Interviewer: What chemical problem does this site pose for a binder? The target is the ribosomal RNA small subunit methyltransferase G from an alphaproteobacterium, or perhaps one domain of it: MIRQHLSEMSGIELSEVTVSKLEAFRDLVLKWNPRINLVSRASLADLWTRHIADSAQLYRYACNVSGTWADLGSGGGFPGVVLAVLSTQAHPARQYRFVESDQRKAVFLREAVRVTECRASVVCDRIEQVDPMNADVVTARALASLPDLLGLVARHLRSDGLAILPKGANYKLELDAARANWAFDAQVHPSITDPDGHILQVEGLKERLEDR

Designer: Positive charge next to grease. The target's helices offer Lys31, Arg35, Arg104, Arg110 and Arg114, but also Trp32 and Val107, and a neighboring strand adds Ser121 and Val122. A binder needs acids or polar groups for some spots and hydrophobic cover for others, on one rigid surface.

Interviewer: And the starting minibinder, our first reference, is this: HEERREAVRKLYDEAVREAEIAVEIFLDDDEHGDEHGDEHGDEYEESLQNFLKFVRFMIEDLNRENPAVGLSDAEIEAMVELVFAIAMEHYHHH

Predicted structure:
Amino acid sequence: MIRQHLSEMSGIELSEVTVSKLEAFRDLVLKWNPRINLVSRASLADLWTRHIADSAQLYRYACNVSGTWADLGSGGGFPGVVLAVLSTQAHPARQYRFVESDQRKAVFLREAVRVTECRASVVCDRIEQVDPMNADVVTARALASLPDLLGLVARHLRSDGLAILPKGANYKLELDAARANWAFDAQVHPSITDPDGHILQVEGLKERLEDR
Amino acid sequence: HEERREAVRKLYDEAVREAEIAVEIFLDDDEHGDEHGDEHGDEYEESLQNFLKFVRFMIEDLNRENPAVGLSDAEIEAMVELVFAIAMEHYHHH
């Protein structure tokens, strides 16, 4: 049942190998969380729904984009590790880069990559200090409000790249605020896992340069 | 030449910091079933091997992400041995 549920969420039919990698990742989160606080204790009881499925649903909105994917503020590997594991089945040539400034979380992410055998590398630094990655896709969950977040995204996103950004109930206000300094096309999708959640699919991101 | 030497030093320092963080997580598992603190049981040995695999993977990843360094396979293995030993020393004194 979990395999079928995740297949519906992600838009790809998961193999048993891919499910086993996600199970290994879940087990790693459970083992390490008491030491480094990857996710809230309340969400540990429901990692499959609250974090893994929530991450997996993003896959459908960029499933055909190959190349380099960057996950900003990767934390406990959501969505970055989940997406990278799904890609081992569907797009094995994709390369992920996880950016995380907390050293303990970066150590966790390296072990998650080793154990799941996904194609990713970890950059332990502040997002604004990392050299621009020119990524084809950028993801970021719960990192900053959209006006501030788009500056970080634009630093690392290729000019014709795609950003997939989960947001909560206030996404309309955040979109309005972001348009003061940013031009972009946005599609908004409801989250399947959170009735107040939304997924922003952002393209054509460009900073407005106002003449004075 | 001196830029490479400094880049190698920075990579080494980062590898040591990460290994010192990781060793406690890999080896402090009370569920290994050794009530007498025997560090040589089968479950302890498995944890030790997994920690070594982590150290190697981490150094390879740091090297791949730092083109100024370009460690050879022999340099990687030497660094793995050194970093592992330093982390184990840290663990036993901590």

Designer: Two of its helices do the work. In helix 1, Glu18 pairs with the target's Arg110, while Ile21, Ile25 and Phe26 cover greasier ground. In helix 2, Phe54 and Phe57 lie near the target's Arg114, and Asp61 and Glu65 reach the strand. All structures and binding changes here are a structure prediction model's judgment of the interface; nothing was measured in a lab.

Interviewer: The first mutant combines E18R and I25P in helix 1 with F54N and F57Y in helix 2. True or false: it outperforms the reference in predicted binding?

Designer: False; it is predicted to underperform by a wide margin. The reference has Glu18 paired with the target's Arg110, Ile25 on Trp32 and Arg35, and Phe54 across Val107, Arg110 and Glu111. The mutant has no reliable predicted pose, so its new contacts can't be read. Arginine facing Arg110 probably repels it, but four substitutions share the blame. The reference stays.

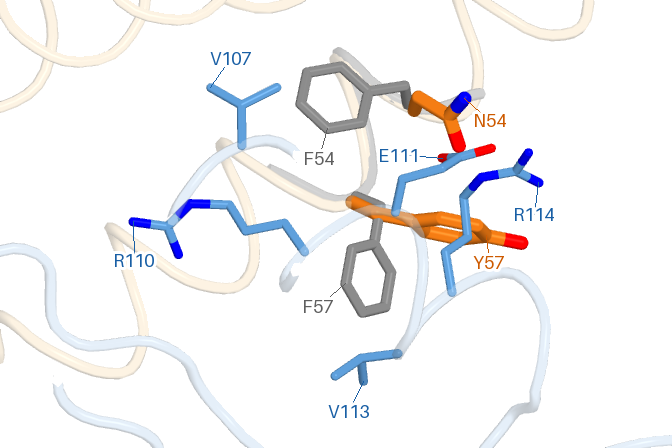
F54N and F57Y near the target's Val107, Arg110, Glu111, Val113 and Arg114, with old side chains gray, new ones orange and target residues blue. These views use one predicted model apiece and draw its polar contacts as dashes; the text goes by what most predictions agree on, which may be fewer bonds.

Interviewer: Now F57L alone, in helix 2. Is predicted binding stronger or weaker?

Designer: Weaker, by a plain margin. Phe57 packs against the target's Val113 and Arg114; Leu57 keeps only Arg114. Nearby, the binder's Leu62 also lets go of Arg110. The smaller side chain, without an aromatic ring, plausibly covers less here. The substitution is dropped.

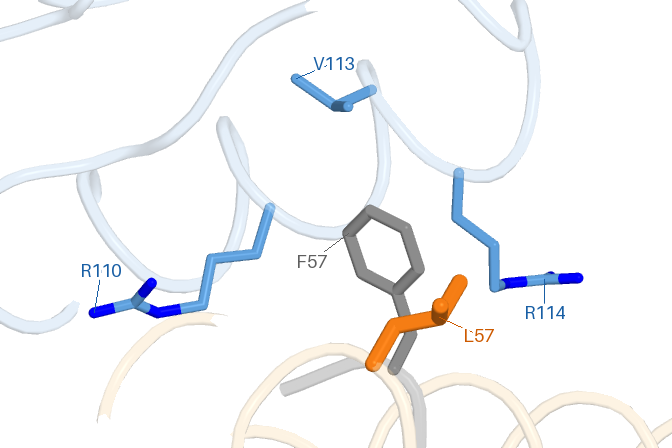
F57L beside the target's Arg110, Val113 and Arg114.

Interviewer: Next is F54R, one turn earlier in helix 2. Does it raise predicted binding?

Designer: It doesn't; it lowers it sharply. Phe54 spans the target's Val107, Arg110 and Glu111. Arg54 gains a salt bridge with Glu111 but loses the other two and sits close to Arg114, another positive charge. The likely cost is that repulsion together with the lost hydrophobic cover. Phe54 remains in the reference.

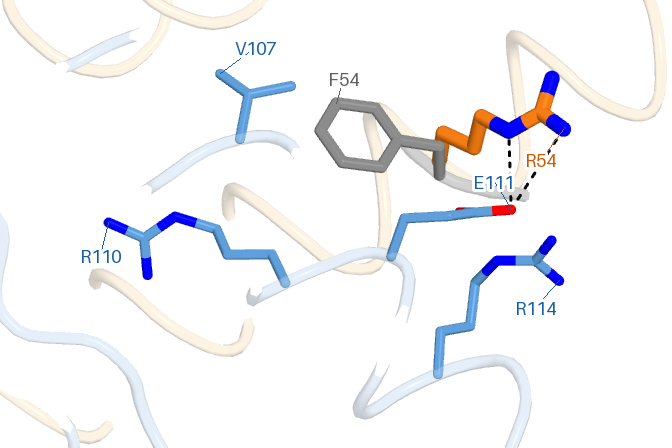
F54R among the target's Val107, Arg110, Glu111 and Arg114.

Interviewer: Assume E18R and D29N in helix 1 and F57I and D61R in helix 2 are introduced together. Is binding predicted to drop?

Designer: Yes, by a large amount, and the model settles on no dependable pose. In the reference, Glu18 and Asp61 both form salt bridges with the target's Arg110, and Asp61 also bonds to the backbone of Val122. Reversing two acids beside an arginine likely creates repulsion, though the set can't isolate either one. Asp29 has no steady contact to lose. The reference is unchanged.

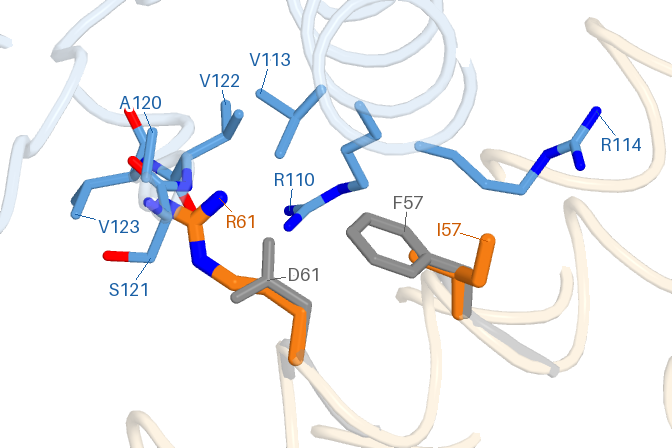
D61R and F57I near the target's Arg110, Val113, Arg114, Ala120, Ser121, Val122 and Val123.

Interviewer: The next mutant changes the end of helix 1: E24S, I25E, F26G and D29Y. True or false: it is predicted to beat the reference?

Designer: False; it falls far behind, again without a trustworthy pose. Ile25 and Phe26 both pack on the target's Trp32, with Ile25 also touching Arg35 and Phe26 touching Glu111. Glu24 bonds to Arg35 through its backbone. A charge and a glycine in place of two hydrophobic side chains probably strip the cover from Trp32, but the four changes can't be separated. None is kept.

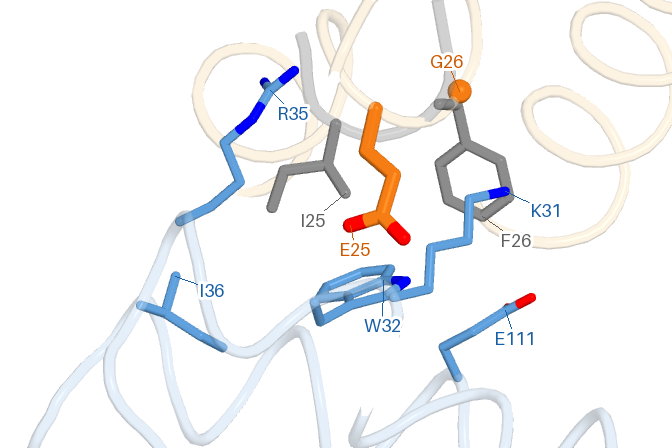
I25E and F26G near the target's Lys31, Trp32, Arg35, Ile36 and Glu111.

Interviewer: Then E14D, I21G and D29N in helix 1, with E65P in helix 2. Is predicted binding stronger or weaker?

Designer: Much weaker, and no pose is reliable enough to interpret. Beforehand, Glu14 bonds to the target's Gln103, Ile21 packs on Gln103, Arg104 and Val107, and Glu65 pairs with Arg97 and bonds to Ser121. Glycine and proline both tend to disturb helices, which may matter more than any single lost contact. The reference holds.

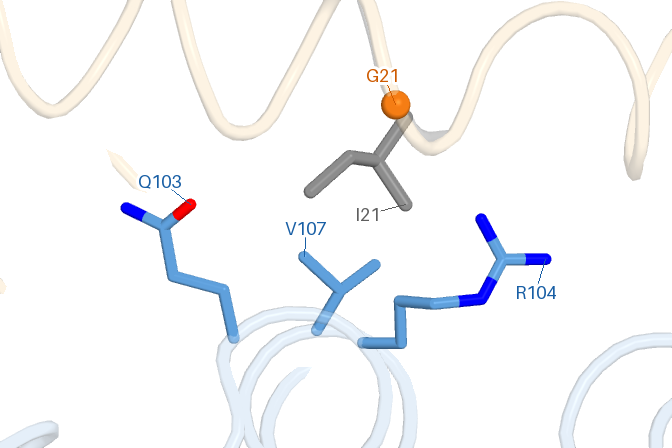
I21G beside the target's Gln103, Arg104 and Val107.

Interviewer: Now a single substitution, A22M, in the middle of helix 1. Does it raise predicted binding?

Designer: It doesn't; it lowers it plainly. Ala22 makes only marginal contact with the target's Val107, whereas Met22 packs on Trp32, Val107 and Glu111, and the binder's Phe57 picks up Arg110. The contacts therefore don't explain the loss. Crowding by the longer side chain is possible, but that is a guess. Ala22 stays.

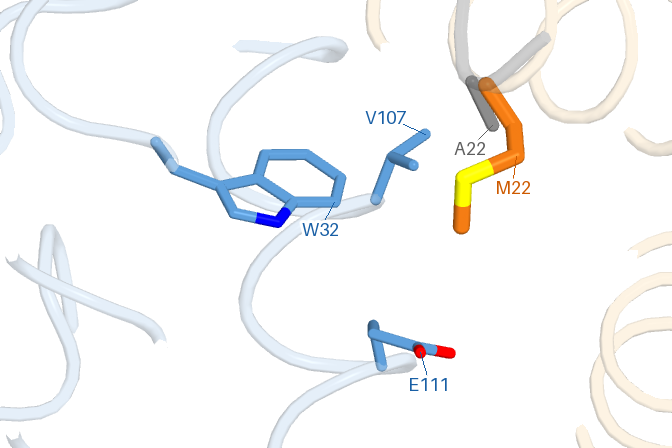
A22M facing the target's Trp32, Val107 and Glu111.

Interviewer: Assume K53W is introduced in helix 2. Is binding predicted to drop?

Designer: Yes, steeply. Lys53 packs along the target's Arg114 despite their matching charges. With Trp53 the model finds no pose it trusts, so there are no new contacts to compare. The tryptophan may simply be too bulky for this spot. The lysine is retained.

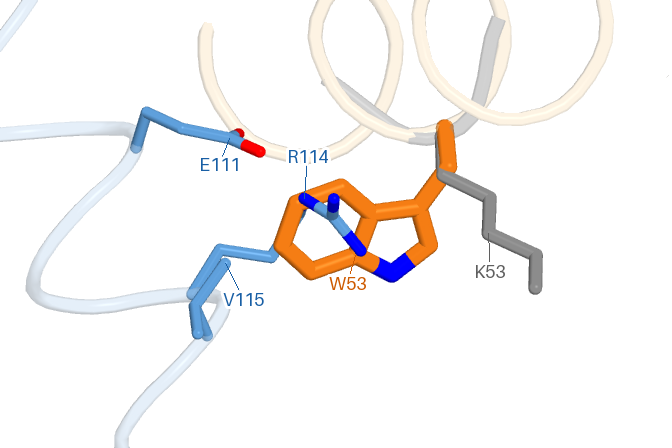
K53W near the target's Glu111, Arg114 and Val115.

Interviewer: Next, E65T, at the strand end of helix 2. True or false: it outperforms the reference?

Designer: False; the two are predicted to tie. Glu65 has a salt bridge with the target's Arg97 and a hydrogen bond to Ser121. Thr65 has neither and only grazes Ser121. Since binding stays level, those polar contacts probably contribute little overall. A tie doesn't displace the reference, so Glu65 remains for now.

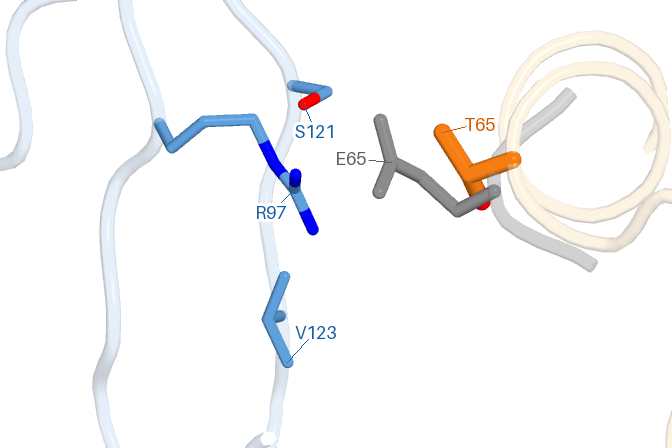
E65T near the target's Arg97, Ser121 and Val123.

Interviewer: Same position, different side chain: E65Q. Is predicted binding stronger or weaker?

Designer: Stronger, by a plain margin. Gln65 gives up the salt bridge with the target's Arg97 but still packs on Ser121, and its side chain now bonds to the backbone of Val122. A neutral amide of nearly the same size as glutamate plausibly suits this polar strand. E65Q is carried forward, and the mutant becomes the new reference.

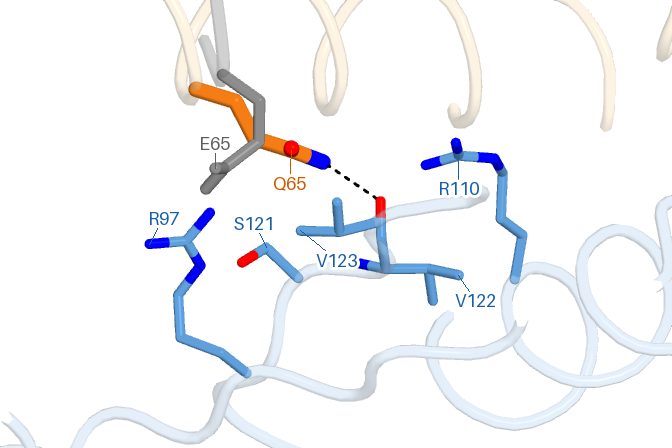
E65Q near the target's Arg97, Arg110, Ser121, Val122 and Val123.

Interviewer: On that new reference, H32E, near the end of helix 1. Does it raise predicted binding?

Designer: It doesn't; binding is flat. Neither His32 nor Glu32 holds a steady contact with the target. Around them, the binder's Ala22 and Ile25 gain Val107, and Ile25 also gains Arg104, while Ile21 loses Val107 and Leu62 loses Arg110. Those gains and losses may roughly cancel. The substitution isn't adopted.

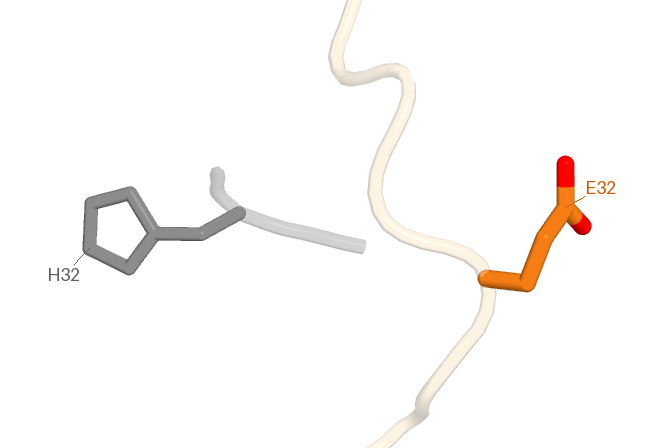
H32E, with the old binder laid onto the new pose and no target residue close enough to be drawn.

Interviewer: Assume E6R, R17A and D29I in helix 1 and F57Q in helix 2 are introduced. Is binding predicted to drop?

Designer: No, it is predicted to stay level. Position 6 touches nothing steadily, and position 17 only brushes the target's Gln103 either way. In this reference Asp29 has a salt bridge with Arg35, which Ile29 loses, but the binder's Asp28 forms one instead, perhaps making up for it. Gln57 keeps Arg114 and loses Val113. The reference stands.

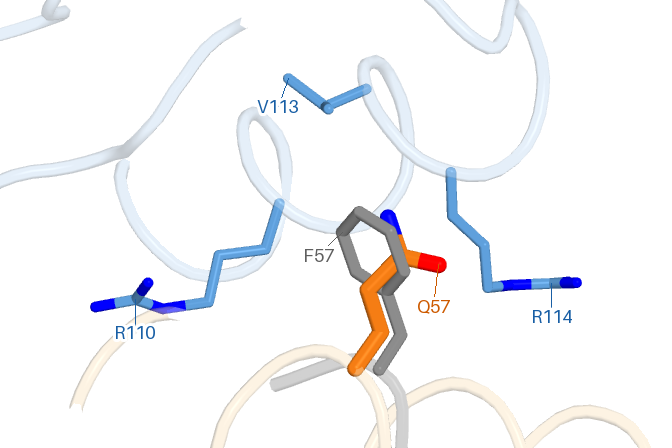
F57Q beside the target's Arg110, Val113 and Arg114.

Interviewer: Now D29L and H32E in helix 1, with F54W and F57S in helix 2. True or false: this mutant outperforms the reference?

Designer: True; it is predicted to bind better, by a plain margin. Leu29 packs on the target's Lys31, Trp32 and Arg35, and Glu32 now forms a salt bridge with Arg35. Trp54 keeps Phe54's contacts with Val107, Arg110 and Glu111, and its side chain bonds to the backbone of Val107. Ser57 loses Val113 but keeps Arg114. Added hydrophobic and charge contacts plausibly help together, but no single change can claim the gain. All four are carried forward in the new reference.

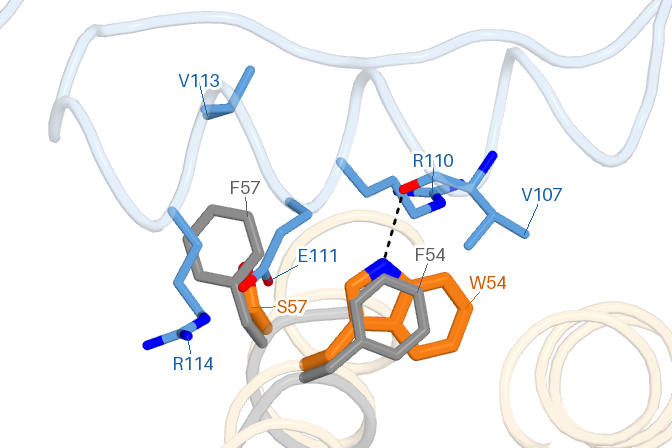
F54W and F57S near the target's Val107, Arg110, Glu111, Val113 and Arg114.

Interviewer: From there, I25V and L29M in helix 1, plus K53D and W54F in helix 2. Is predicted binding stronger or weaker?

Designer: Weaker, by a plain margin. Val25 still packs on the target's Trp32 and gains Arg35, but loses Ile36, Arg104 and Val107. Phe54 loses the bond to Val107's backbone. Met29 matches Leu29's contacts, and Asp53 still packs on Arg114 without the like charge. The smaller valine and the missing bond may both cost something, but the set can't divide the loss. The reference stays.

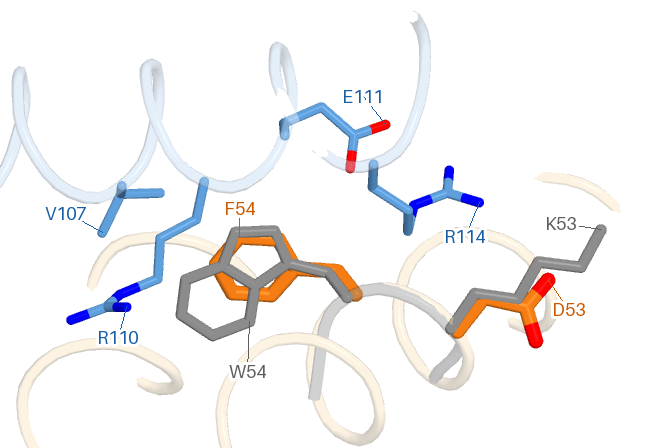
W54F and K53D near the target's Val107, Arg110, Glu111 and Arg114.

Interviewer: Next, I21L, L29R and E32A in helix 1, with M58K in helix 2. Does this raise predicted binding?

Designer: It doesn't; it lowers it greatly, with no pose worth reading. The reference has Leu29 on the target's Lys31, Trp32 and Arg35, Glu32 paired with Arg35, and Met58 packed on Arg110. Adding two positive charges and removing an acid probably builds repulsion on an already positive surface. Ile21, which packs on Gln103 and Arg104, changes too, so the blame is shared. Nothing is kept.

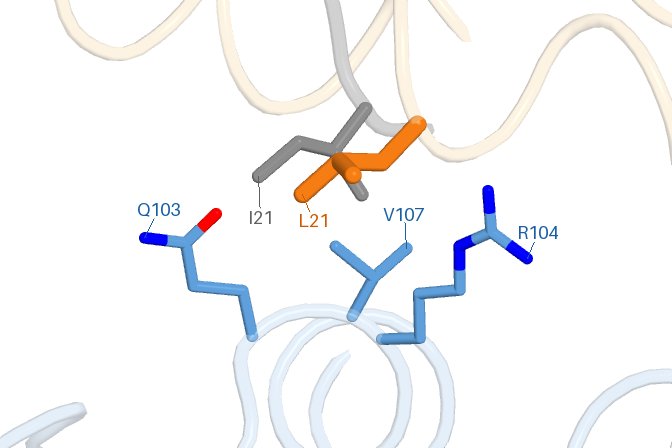
I21L beside the target's Gln103, Arg104 and Val107.

Interviewer: Assume M58G is introduced alone in helix 2. Is binding predicted to drop?

Designer: Yes, plainly. Met58 packs on the target's Arg110, which Gly58 hardly reaches. The binder's Asp61 also loses its salt bridge with Arg110 and its contacts with Ser121 and Val122, while Trp54 gains a backbone bond to Arg110. Glycine's small size and flexibility plausibly loosen this part of the helix. Met58 stays.

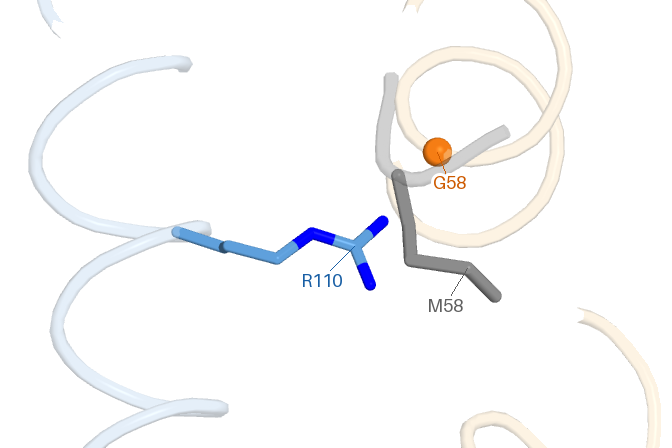
M58G at the target's Arg110.

Interviewer: So which design finishes as the overall best?

Designer: The reference carrying E65Q, D29L, H32E, F54W and F57S, predicted to bind better than the start: HEERREAVRKLYDEAVREAEIAVEIFLDLDEEGDEHGDEHGDEYEESLQNFLKWVRSMIEDLNRQNPAVGLSDAEIEAMVELVFAIAMEHYHHH

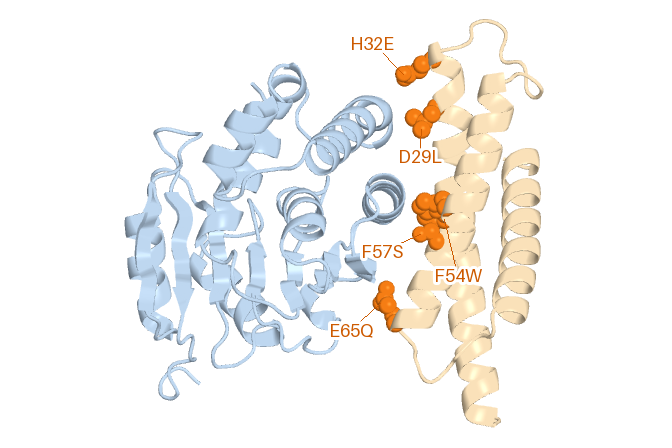
The whole complex, with the target pale blue, the binder pale orange and the side chains that differ from the start as orange spheres.

Interviewer: What does this target want from a binder?

Designer: The predictions favor hydrophobic side chains at positions 21, 25, 26 and 29 of helix 1, covering the target's Trp32, Arg35, Gln103 and Arg104. Position 29 tolerates some variety, and the evidence at the others comes only from combined changes. Position 22 favors small alanine over methionine.

In helix 2, position 54 wants a large aromatic: arginine fails alone, and tryptophan sits in the best design, though its edge over phenylalanine isn't isolated. Position 58 wants methionine rather than glycine, and position 53 shouldn't take tryptophan. Position 57 is less clear, because leucine alone hurts while glutamine and serine appear in combinations that hold level or gain.

For charge, the predictions favor acids at 18 and 61 facing Arg110, and at 32 near Arg35 when leucine is at 29, though only combined changes test these. At 65, neutral glutamine does better than glutamate, so more negative charge isn't always the answer. Avoid new positive charges against the target's arginines, and be wary of glycine or proline within the contacting helices.